Client: An isoleucine on a loop of my target, a gammaproteobacterial DNA-binding protein, sits among the heavy-chain loops of an antibody Fv, with a glutamate next door. What does such a site want?

The target is: MIKERVITIIKHSGMKNPELEAQTGIGRYTWQNIRNKPERELKTEEIEAVVKLYPHYALWIASGEIAPEIGQTSPEYDEVNSKLDSRAEG

The starting Fv is: VH: QVQLQQSGPRLVRPSQTLSLTCAISGDSVSSRFVVWSWIRQSPSRGLEWLGRTFYFLIWIDDYAVSVKSRITVNPDTSRNQFTLQLNSVTPEDTALYYCARLTLIKSRFGGILDYWGQGTLVTVSS VL: QSALTQPASVSGSPGQSITISCTGTSSDIGRHNFVSWYQQHPDKAPKVLLYEVSKRPSGVSSRFSGSKSGNTASLTISGLQAEDQADYHCSSRDSNYQPVFGGGTKLTVL

Folding the sequences together gives this model.
């Protein structure tokens, strides 16, 4: 579901709600409701704001799919491939 | 059946803007899971990717570093096409220009340039 | 300049196997499995042969195979046929996931 993927991105980013407000222009209490109220559906504007912050997650947000060949990834993919890069340090 | 039909001038003078159009039939420029690309080919440089545009919730574009300051790729949903603009051309921009569709493979990793336009040989000369 | 290095030409006789190399760096071929090969006949647009190093799209002959070791990818064509005479281009992704191509290899079937 799109909301679950947006929340995953926000959690992986480590951003608190005041920083989300600063980066997106969407109020910090709106982000609090998004995180904490399961029944609160995302508005198109809110989805687009996250996509603008993380354009490399756009496909994953929209569909749950990735396409690393065009730089479209997920937080999990990036975490795994960051570990591969660390291993190459020798 | 997807077809990509290119149009635009074949001769452009140095310092002018090269503009090419790629009209799409059998698909939509705003289709999810596809990426619209411009690629050129010359004897000295071979194949060279120039840029892409695609719609995943917003329009995303991406340009090769070598042309980033001069290039724009624009989708046009009303005409179902996408365009290349390359500003301030020099004779080194002489090439055979292709538009192409990249189709994302649902197996997570991969994409295939599966449909190409017919190619437009553009000469930049005074 | 081409980011990937291919031999300018290779040749072989009908029925033989040939291999075309494509050498990049630890930032492209050495980092990921995003390696593709394209066949291009004269006056035609390129056509994909392989993606993800070794995968064949539907309709591509099993005579075309691919592999990768370190920073070098290889296309092998077994059972050479006259119709295999073409240009062959390798492609990968740079560290920004932008497409990069080799300079191309002209295959002559003698």
């Amino acid at each position: 579901m799109i909301k679950e993927r947006v929340i995953t991105i926000i959690k992986h980013s480590g951003m608190k709600n005041p920083e989300l407000e600063a980066q997106t222009g969407i109020g910090r209490y709106t982000w609090q409701n998004i995180r904490n109220k399961p029944e609160r559906e995302l508005k198109t504007e809110e989805i687009e704001a996250v996509v603008k912050l993380y354009p490399h997650y756009a496909l994953w947000i929209a569909s749950g799919e990735i396409a690393p060949e065009i730089g479209q990834t997920s937080p999990e993919y990036d975490e795994v491939n960051s570990k591969l890069d660390s291993r190459a340090e020798g | 059946q997807v077809q990509l039909q290119q149009s635009g001038p074949r001769l452009v003078r140095p310092s002018q803007t090269l503009s090419l159009t790629c009209a799409i039939s059998g698909d939509s420029v705003s289709s999810r899971f596809v990426v619209w690309s411009w690629i050129r080919q010359s004897p000295s440089r071979g194949l060279e990717w120039l840029g892409r545009t695609f719609y995943f919730l917003i329009w995303i574009d991406d340009y090769a570093v070598s042309v980033k300051s001069r290039i724009t790729v624009n989708p046009d949903t009303s005409r179902n096409q996408f365009t290349l603009q390359l500003n301030s051309v020099t004779p080194e921009d002489t090439a055979l220009y292709y538009c192409a569709r990249l189709t994302l493979i649902k197996s997570r990793f991969g994409g295939i340039l599966d449909y190409w336009g017919q190619g437009t040989l553009v000469t930049v000369s005074s | 300049q081409s980011a990937l290095t291919q031999p300018a030409s290779v040749s072989g006789s009908p029925g033989q196997s040939i291999t075309i190399s494509c050498t990049g760096t630890s930032s492209d071929i050495g980092r990921h499995n995003f390696v593709s090969w394209y066949q291009q006949h004269p006056d035609k647009a390129p056509k994909v042969l392989l993606y993800e190093v070794s995968k064949r799209p539907s309709g591509v002959s099993s005579r075309f195979s691919g592999s990768k070791s370190g920073n070098t990818a290889s296309l092998t064509i077994s059972g050479l046929q006259a119709e295999d005479q073409a240009d062959y281009h390798c492609s990968s992704r740079d560290s920004n996931y932008q497409p990069v191509f080799g300079g191309g290899t002209k295959l002559t079937v003698l």

Consultant: Structures and outcomes here are computed, not measured, with each change in binding reflecting how a prediction model rates that variant's interface. Numbering runs sequentially along each chain and follows no antibody scheme. Each design is compared with the parent, the best so far.

Client: Does heavy-chain p.Gly111Asn, in CDR-H3, favour binding or disfavour it?

Consultant: Neither, the prediction suggests, so the parent stays. Glycine hydrogen-bonds to target Glu69 through its backbone. Asparagine also bonds to that glutamate and rests against it, but heavy-chain Phe109 loses target Ile66, which may cancel any gain.

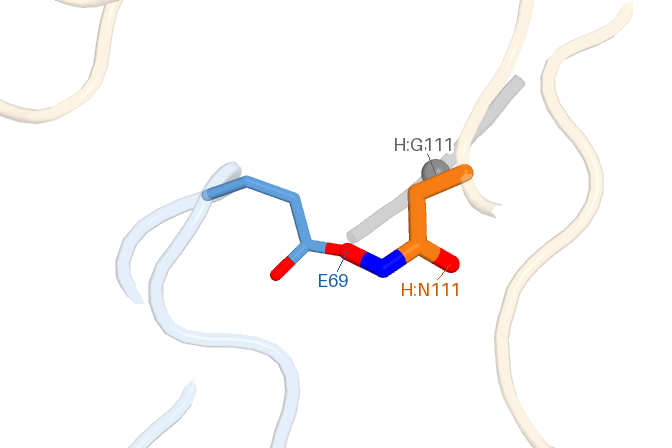
Heavy-chain p.Gly111Asn beside target Glu69, with the old side chain grey, the new one orange and target residues blue. The close-ups each come from a single predicted structure, whose polar contacts are dashed; the description keeps to bonds found in a majority of the models.

Client: Can heavy-chain p.Phe54Tyr, in CDR-H2, be regarded as beneficial for engaging the target?

Consultant: Yes, it is predicted to be beneficial, and this design becomes the parent. Phenylalanine lies against target Gln72. Tyrosine keeps that contact, adds a hydrogen bond to it and reaches target Ile70. The added hydroxyl plausibly outweighs the losses elsewhere: heavy-chain Ile58's contact with target Glu48, and light-chain Arg31's salt bridge to target Asp85.

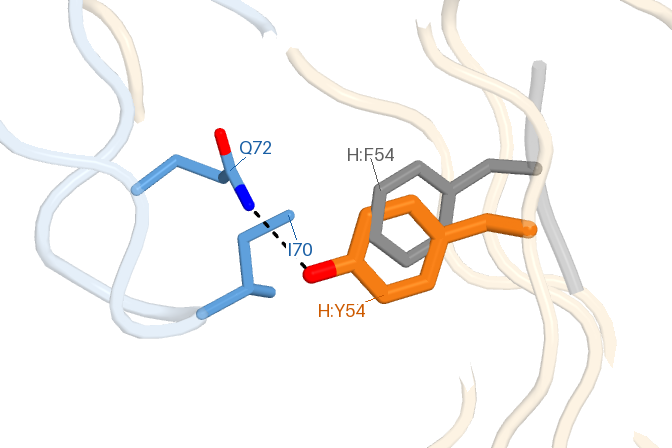
Heavy-chain p.Phe54Tyr with target Ile70 and Gln72.

Client: Could heavy-chain p.Phe56Val, in the same loop, give a tighter hold?

Consultant: Yes, a tighter hold is predicted, and valine is carried forward. It keeps the ring's contacts with target Ala58 and Leu59 while giving up Gln72. Heavy-chain Ile58 regains target Glu48, though heavy-chain Leu102 slips from target Ile70. A smaller hydrophobic group may let the loop settle better against the helices.

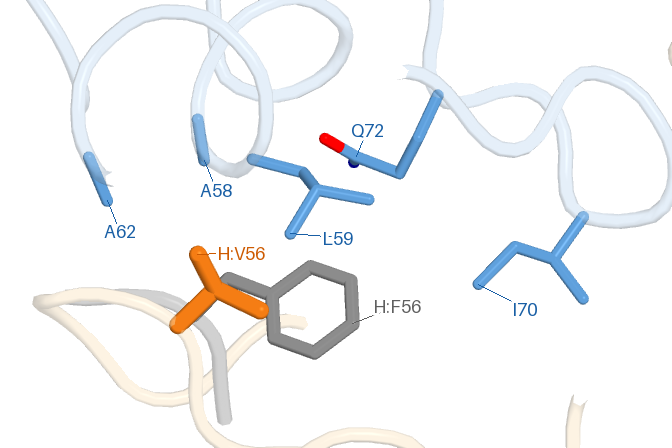
Heavy-chain p.Phe56Val with target Ala58, Leu59 and Gln72.

Client: Is binding favoured or disfavoured by light-chain p.Arg93Lys, in CDR-L3?

Consultant: Apparently neither in the model, so arginine stays. Lysine preserves the contact and salt bridge with target Glu69 but drops the hydrogen bond to its backbone. Light-chain Arg31 also loses its bond to the backbone of target Asn81. Neither bond seems to matter much.

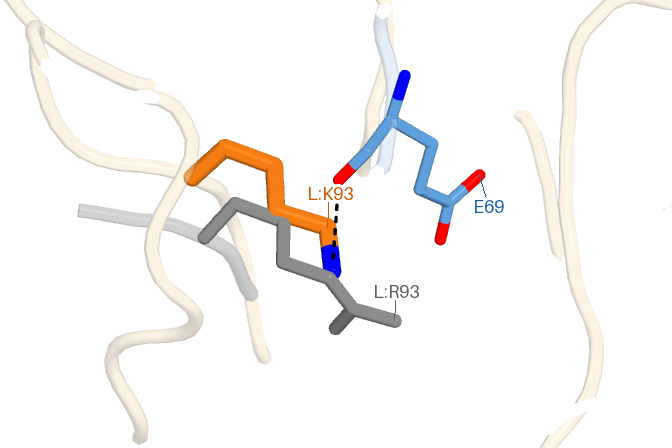
Light-chain p.Arg93Lys beside target Glu69.

Client: Is heavy-chain p.Leu104Pro, in CDR-H3, beneficial for engagement?

Consultant: No, it is predicted to be severely detrimental. Leucine covers target Ala67 and Ile70, whereas proline makes no lasting contact. Heavy-chain Phe33 picks up target Leu59, but light-chain Arg93 loses its salt bridge. Proline probably both removes a hydrophobic contact and constrains the loop's backbone, and it is dropped.

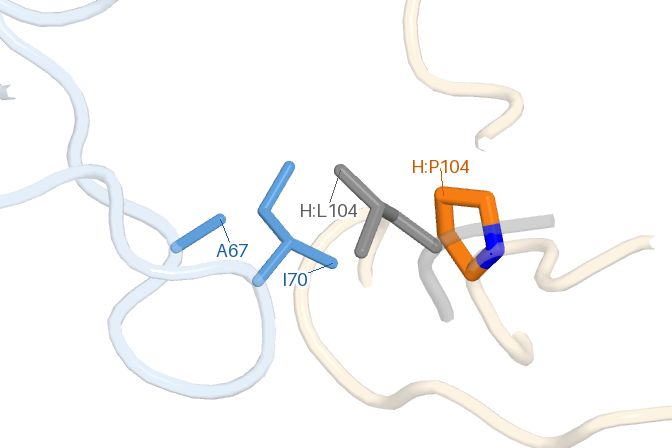
Heavy-chain p.Leu104Pro with target Ala67 and Ile70.

Client: Could heavy-chain p.Arg52Tyr, in CDR-H2, tighten the hold?

Consultant: No, the computed hold is far looser, and the parent stands. Arginine lies against target Ile70 and hydrogen-bonds to its backbone. Tyrosine keeps only the packing, and light-chain Tyr97 loses target Gly71. A rigid ring presumably cannot place a donor where the long, flexible arginine does.

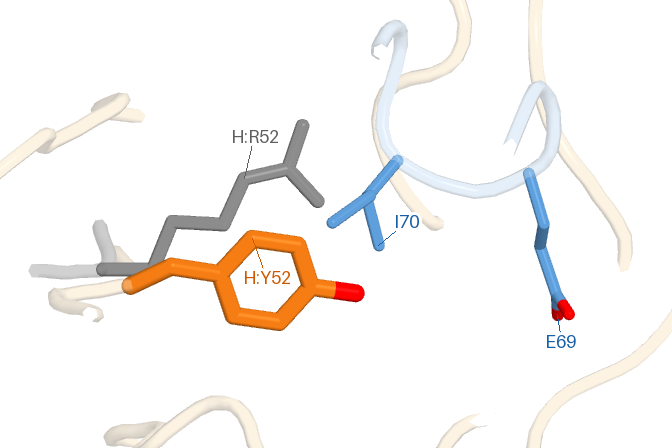
Heavy-chain p.Arg52Tyr with target Glu69 and Ile70.

Client: Does heavy-chain p.Arg108Tyr, in CDR-H3, favour binding or disfavour it?

Consultant: Neither, it seems, as predicted binding hardly shifts. A salt bridge with target Glu65 gives way to packing and a hydrogen bond with target Glu69. The trade looks about even, and the mutation is not kept.

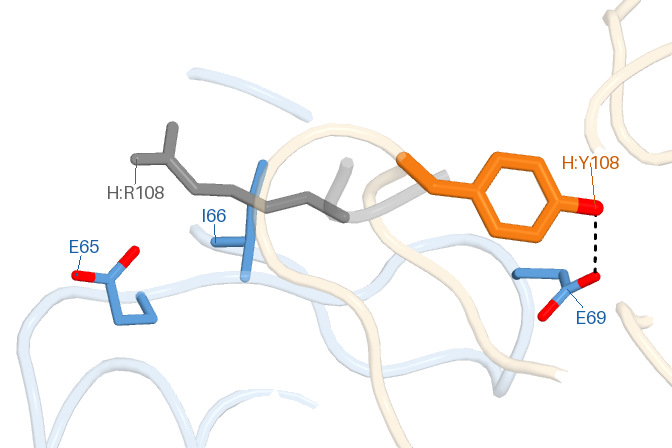
Heavy-chain p.Arg108Tyr with target Glu65, Ile66 and Glu69.

Client: Would you call heavy-chain p.Leu57Phe, in CDR-H2, beneficial?

Consultant: No, it is modelled as detrimental, so leucine remains. In this parent, leucine touches target Ala62. Phenylalanine reaches target Ile47 and Val51 as well, but neighbouring heavy-chain Ile58 loses target Glu48 and Lys52. The larger ring may gain its contacts by lifting that neighbour off the helix.

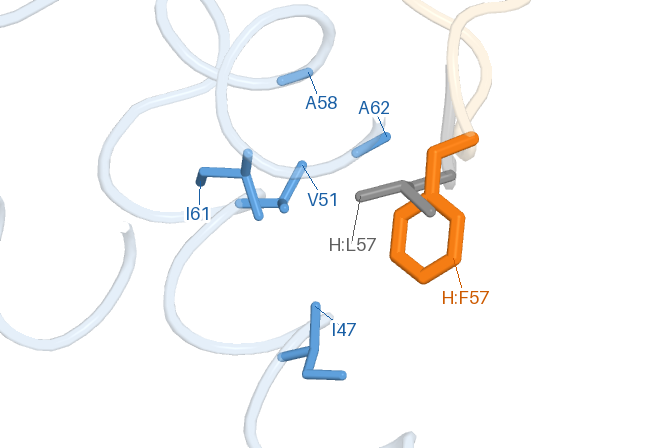
Heavy-chain p.Leu57Phe with target Ile47, Val51 and Ala62.

Client: Might light-chain p.Arg93Tyr give a tighter grip?

Consultant: No, a much looser one is expected, and it is set aside. Tyrosine still touches target Glu69, without the salt bridge or the bond to its backbone. A new contact between heavy-chain Leu104 and that glutamate does not compensate. The lost bonds or the ring's bulk could be responsible, and this design alone cannot separate them.

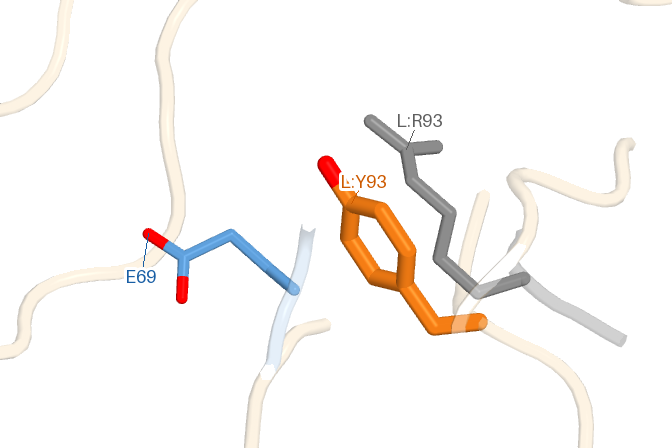
Light-chain p.Arg93Tyr beside target Glu69.

Client: Does light-chain p.Phe34Arg, in CDR-L1, work for binding or against it?

Consultant: Strongly against it, by prediction, so phenylalanine stays. The ring lies across target Pro68 and Glu69, while arginine touches only the glutamate and forms no salt bridge. Aromatic faces pair well with proline, which probably matters more here than an opposite charge.

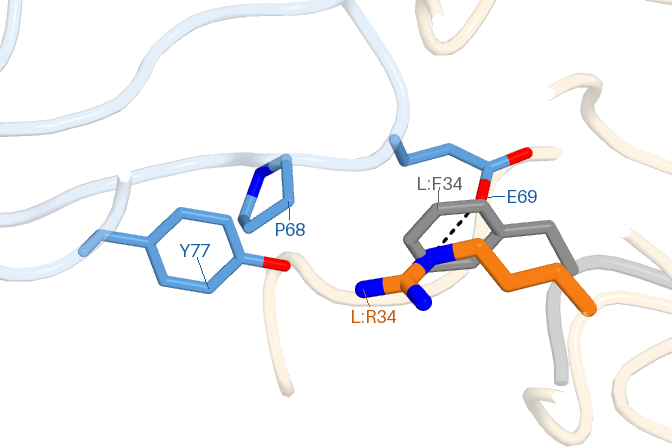
Light-chain p.Phe34Arg with target Pro68, Glu69 and Tyr77.

Client: Can light-chain p.Arg93Ile be regarded as beneficial?

Consultant: Yes, the model finds it beneficial, and it joins the parent. Isoleucine rests against target Glu69 with neither of arginine's polar bonds. Tyrosine lacks those too, so their loss alone cannot explain its result. With lysine neutral, I infer that a compact aliphatic shape fits better than a long chain and much better than a ring, though no new contact explains the gain.

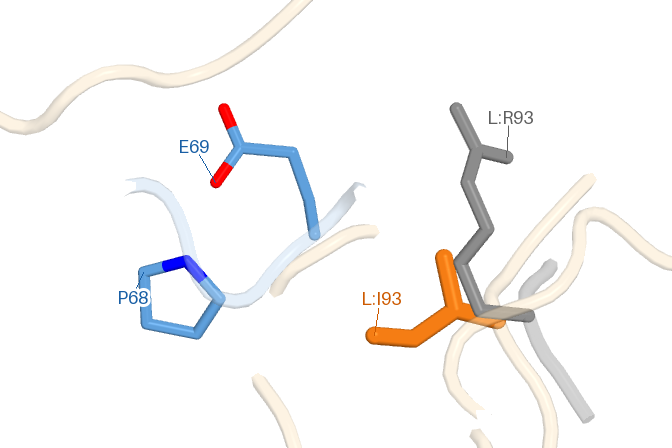
Light-chain p.Arg93Ile with target Pro68 and Glu69.

Client: Could heavy-chain p.Gly111Ala give the binder a tighter hold?

Consultant: Yes, the modelled hold is tighter, making this the new parent. Glycine's backbone hydrogen bond to target Glu69 is replaced by packing against that residue. A methyl group may fill a small gap or steady the loop, whereas the larger, polar asparagine brings no net gain in the starting design.

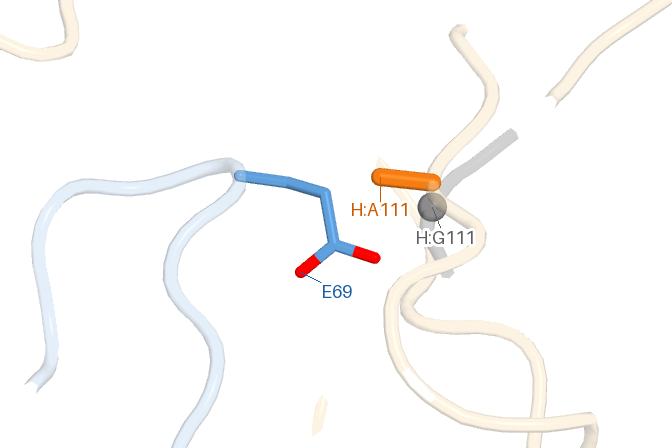
Heavy-chain p.Gly111Ala beside target Glu69.

Client: In this parent, does the reversal, heavy-chain p.Val56Phe, favour binding or disfavour it?

Consultant: It disfavours predicted binding, so valine is retained. Both side chains meet target Ala58 and Leu59, and the differences lie elsewhere. Heavy-chain Phe109 loses target Pro68, light-chain Tyr97 loses target Tyr77, and a backbone bond to target Glu69 moves from heavy-chain Gly110 to Ala111. Extra bulk may shift how the whole Fv sits.

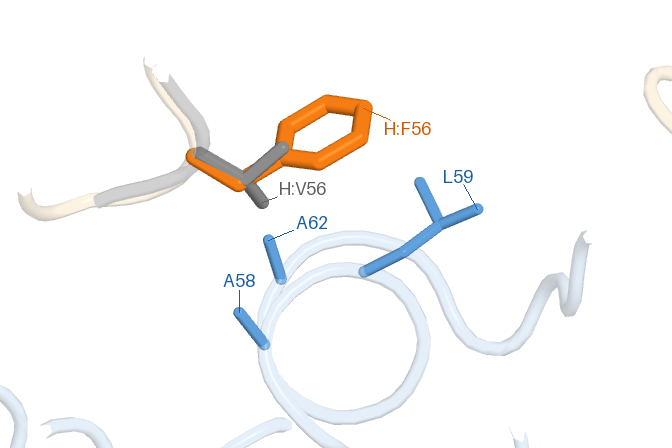
Heavy-chain p.Val56Phe with target Ala58, Leu59 and Ala62.

Client: Does engagement benefit from heavy-chain p.Phe109Ser, in CDR-H3?

Consultant: No, it is computed to be inconsequential, and the parent is unchanged. Phenylalanine contacts target Ile66 and Pro68, and its backbone bonds to target Glu69, which serine merely grazes. A new backbone hydrogen bond between light-chain Ser95 and target Ser86 may offset the loss.

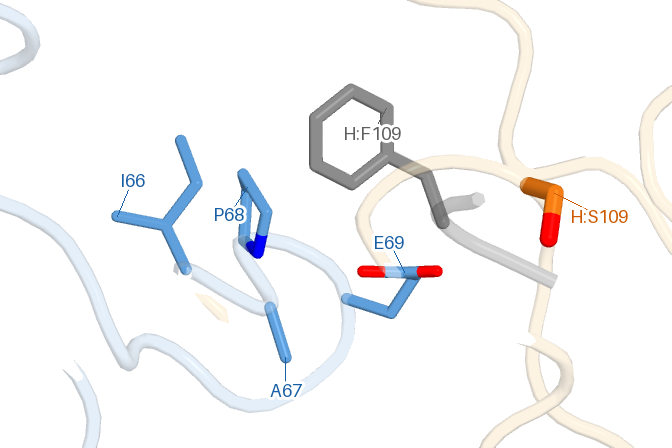
Heavy-chain p.Phe109Ser with target Ile66, Pro68 and Glu69.

Client: Could the Fv hold on more tightly with heavy-chain p.Arg52Leu?

Consultant: No, it is predicted to hold far more loosely, so arginine is kept. Leucine loses both the packing against target Ile70 and the bond to its backbone. Tyrosine and leucine each lack that bond and each fare badly, which suggests it is an anchor.

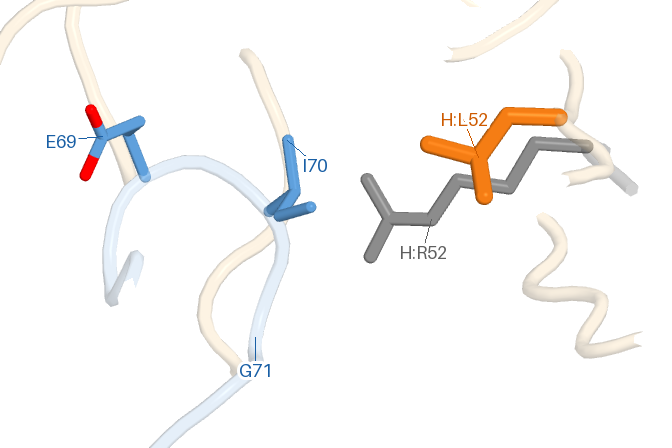
Heavy-chain p.Arg52Leu with target Glu69, Ile70 and Gly71.

Client: Is heavy-chain p.Leu57Thr favourable or unfavourable for binding?

Consultant: Very unfavourable in the prediction, and it is not adopted. Leucine now nestles against target Val51, Ile61 and Ala62. Threonine only brushes the valine and alanine, and heavy-chain Ile58 loses target Glu48. It is probably too short and polar for this patch, just as phenylalanine seems too large.

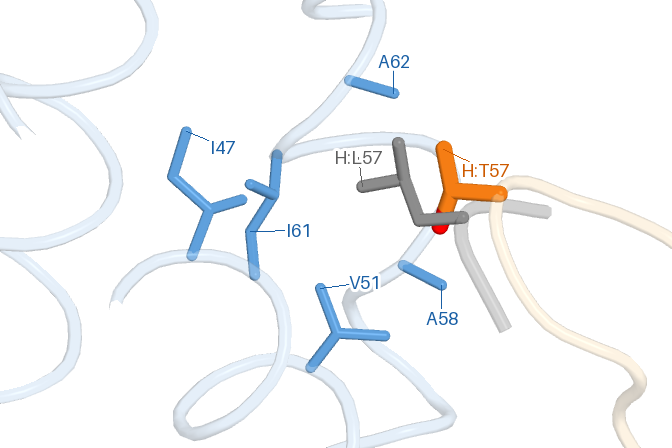
Heavy-chain p.Leu57Thr with target Val51, Ile61 and Ala62.

Client: Can heavy-chain p.Leu102Glu, in CDR-H3, be counted as beneficial?

Consultant: No, it is expected to be highly detrimental, and leucine stays. Leucine only skims target Ile70, yet with glutamate the model cannot place the Fv reliably, so there are no new contacts to interpret. Burying a charge beside that isoleucine, near acidic target Glu69, is a plausible cost.

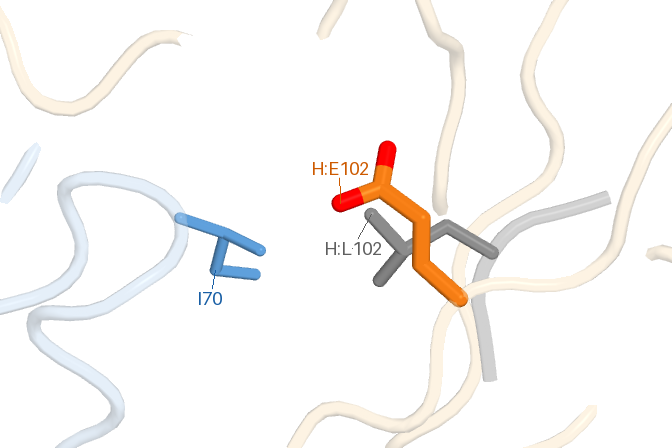
Heavy-chain p.Leu102Glu beside target Ile70.

Client: Could light-chain p.Arg31Tyr, in CDR-L1, tighten the hold?

Consultant: No, the predicted hold stays similar, and the parent stands. Arginine lies against target Leu84 and Asp85. Tyrosine keeps the leucine contact and swaps the aspartate for target Asn81, to which it hydrogen-bonds. This region seems to accept either arrangement.

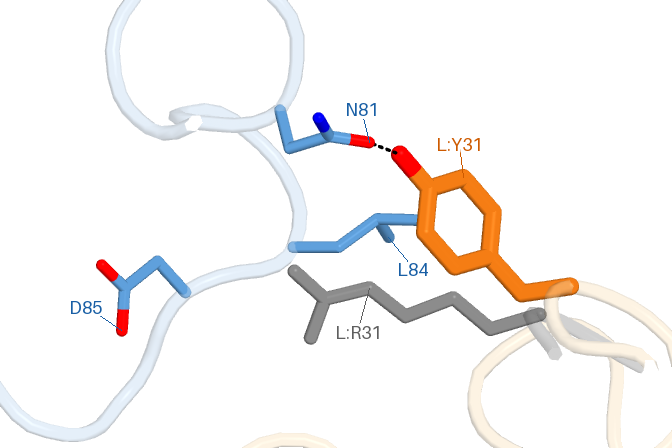
Light-chain p.Arg31Tyr with target Asn81, Leu84 and Asp85.

Client: Which design comes out best overall?

Consultant: The one combining heavy-chain p.Phe54Tyr, p.Phe56Val and p.Gly111Ala with light-chain p.Arg93Ile. Its predicted binding is far better than that of the starting Fv, and its interface is modelled with confidence.

Its sequence is: VH: QVQLQQSGPRLVRPSQTLSLTCAISGDSVSSRFVVWSWIRQSPSRGLEWLGRTYYVLIWIDDYAVSVKSRITVNPDTSRNQFTLQLNSVTPEDTALYYCARLTLIKSRFGAILDYWGQGTLVTVSS VL: QSALTQPASVSGSPGQSITISCTGTSSDIGRHNFVSWYQQHPDKAPKVLLYEVSKRPSGVSSRFSGSKSGNTASLTISGLQAEDQADYHCSSIDSNYQPVFGGGTKLTVL

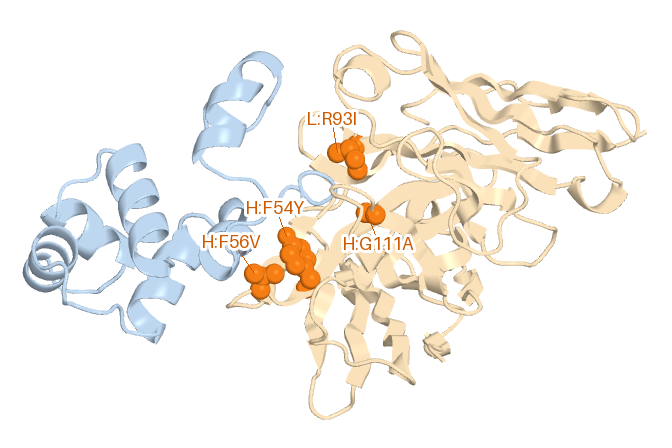
The whole final complex, with the target pale blue, the binder pale orange and side chains that differ from the start as orange spheres.

Client: So what does this target want from a binder?

Consultant: The predictions favour a close fit around the target loop from Ala67 to Gln72. Target Ile70 wants heavy-chain Arg52 bonding to its backbone and hydrophobic neighbours such as heavy-chain Leu102 and Leu104, while heavy-chain Tyr54 adds a hydrogen bond to target Gln72. Target Pro68 suits the aromatic ring of light-chain Phe34. Despite its charge, target Glu69 is best served by compact nonpolar side chains, light-chain Ile93 and heavy-chain Ala111, with the CDR-H3 backbone supplying hydrogen bonds.

Against the target's helices, the models prefer modest aliphatic groups, heavy-chain Val56 and Leu57, which seem to leave room for heavy-chain Ile58. Heavy-chain positions 108 and 109 and light-chain position 31 each tolerate the one replacement tried.

On the heavy chain, the predictions argue against replacing Arg52, and against phenylalanine at 56 or 57, threonine at 57, glutamate at 102 and proline at 104. On the light chain, they argue against arginine at 34 and tyrosine at 93.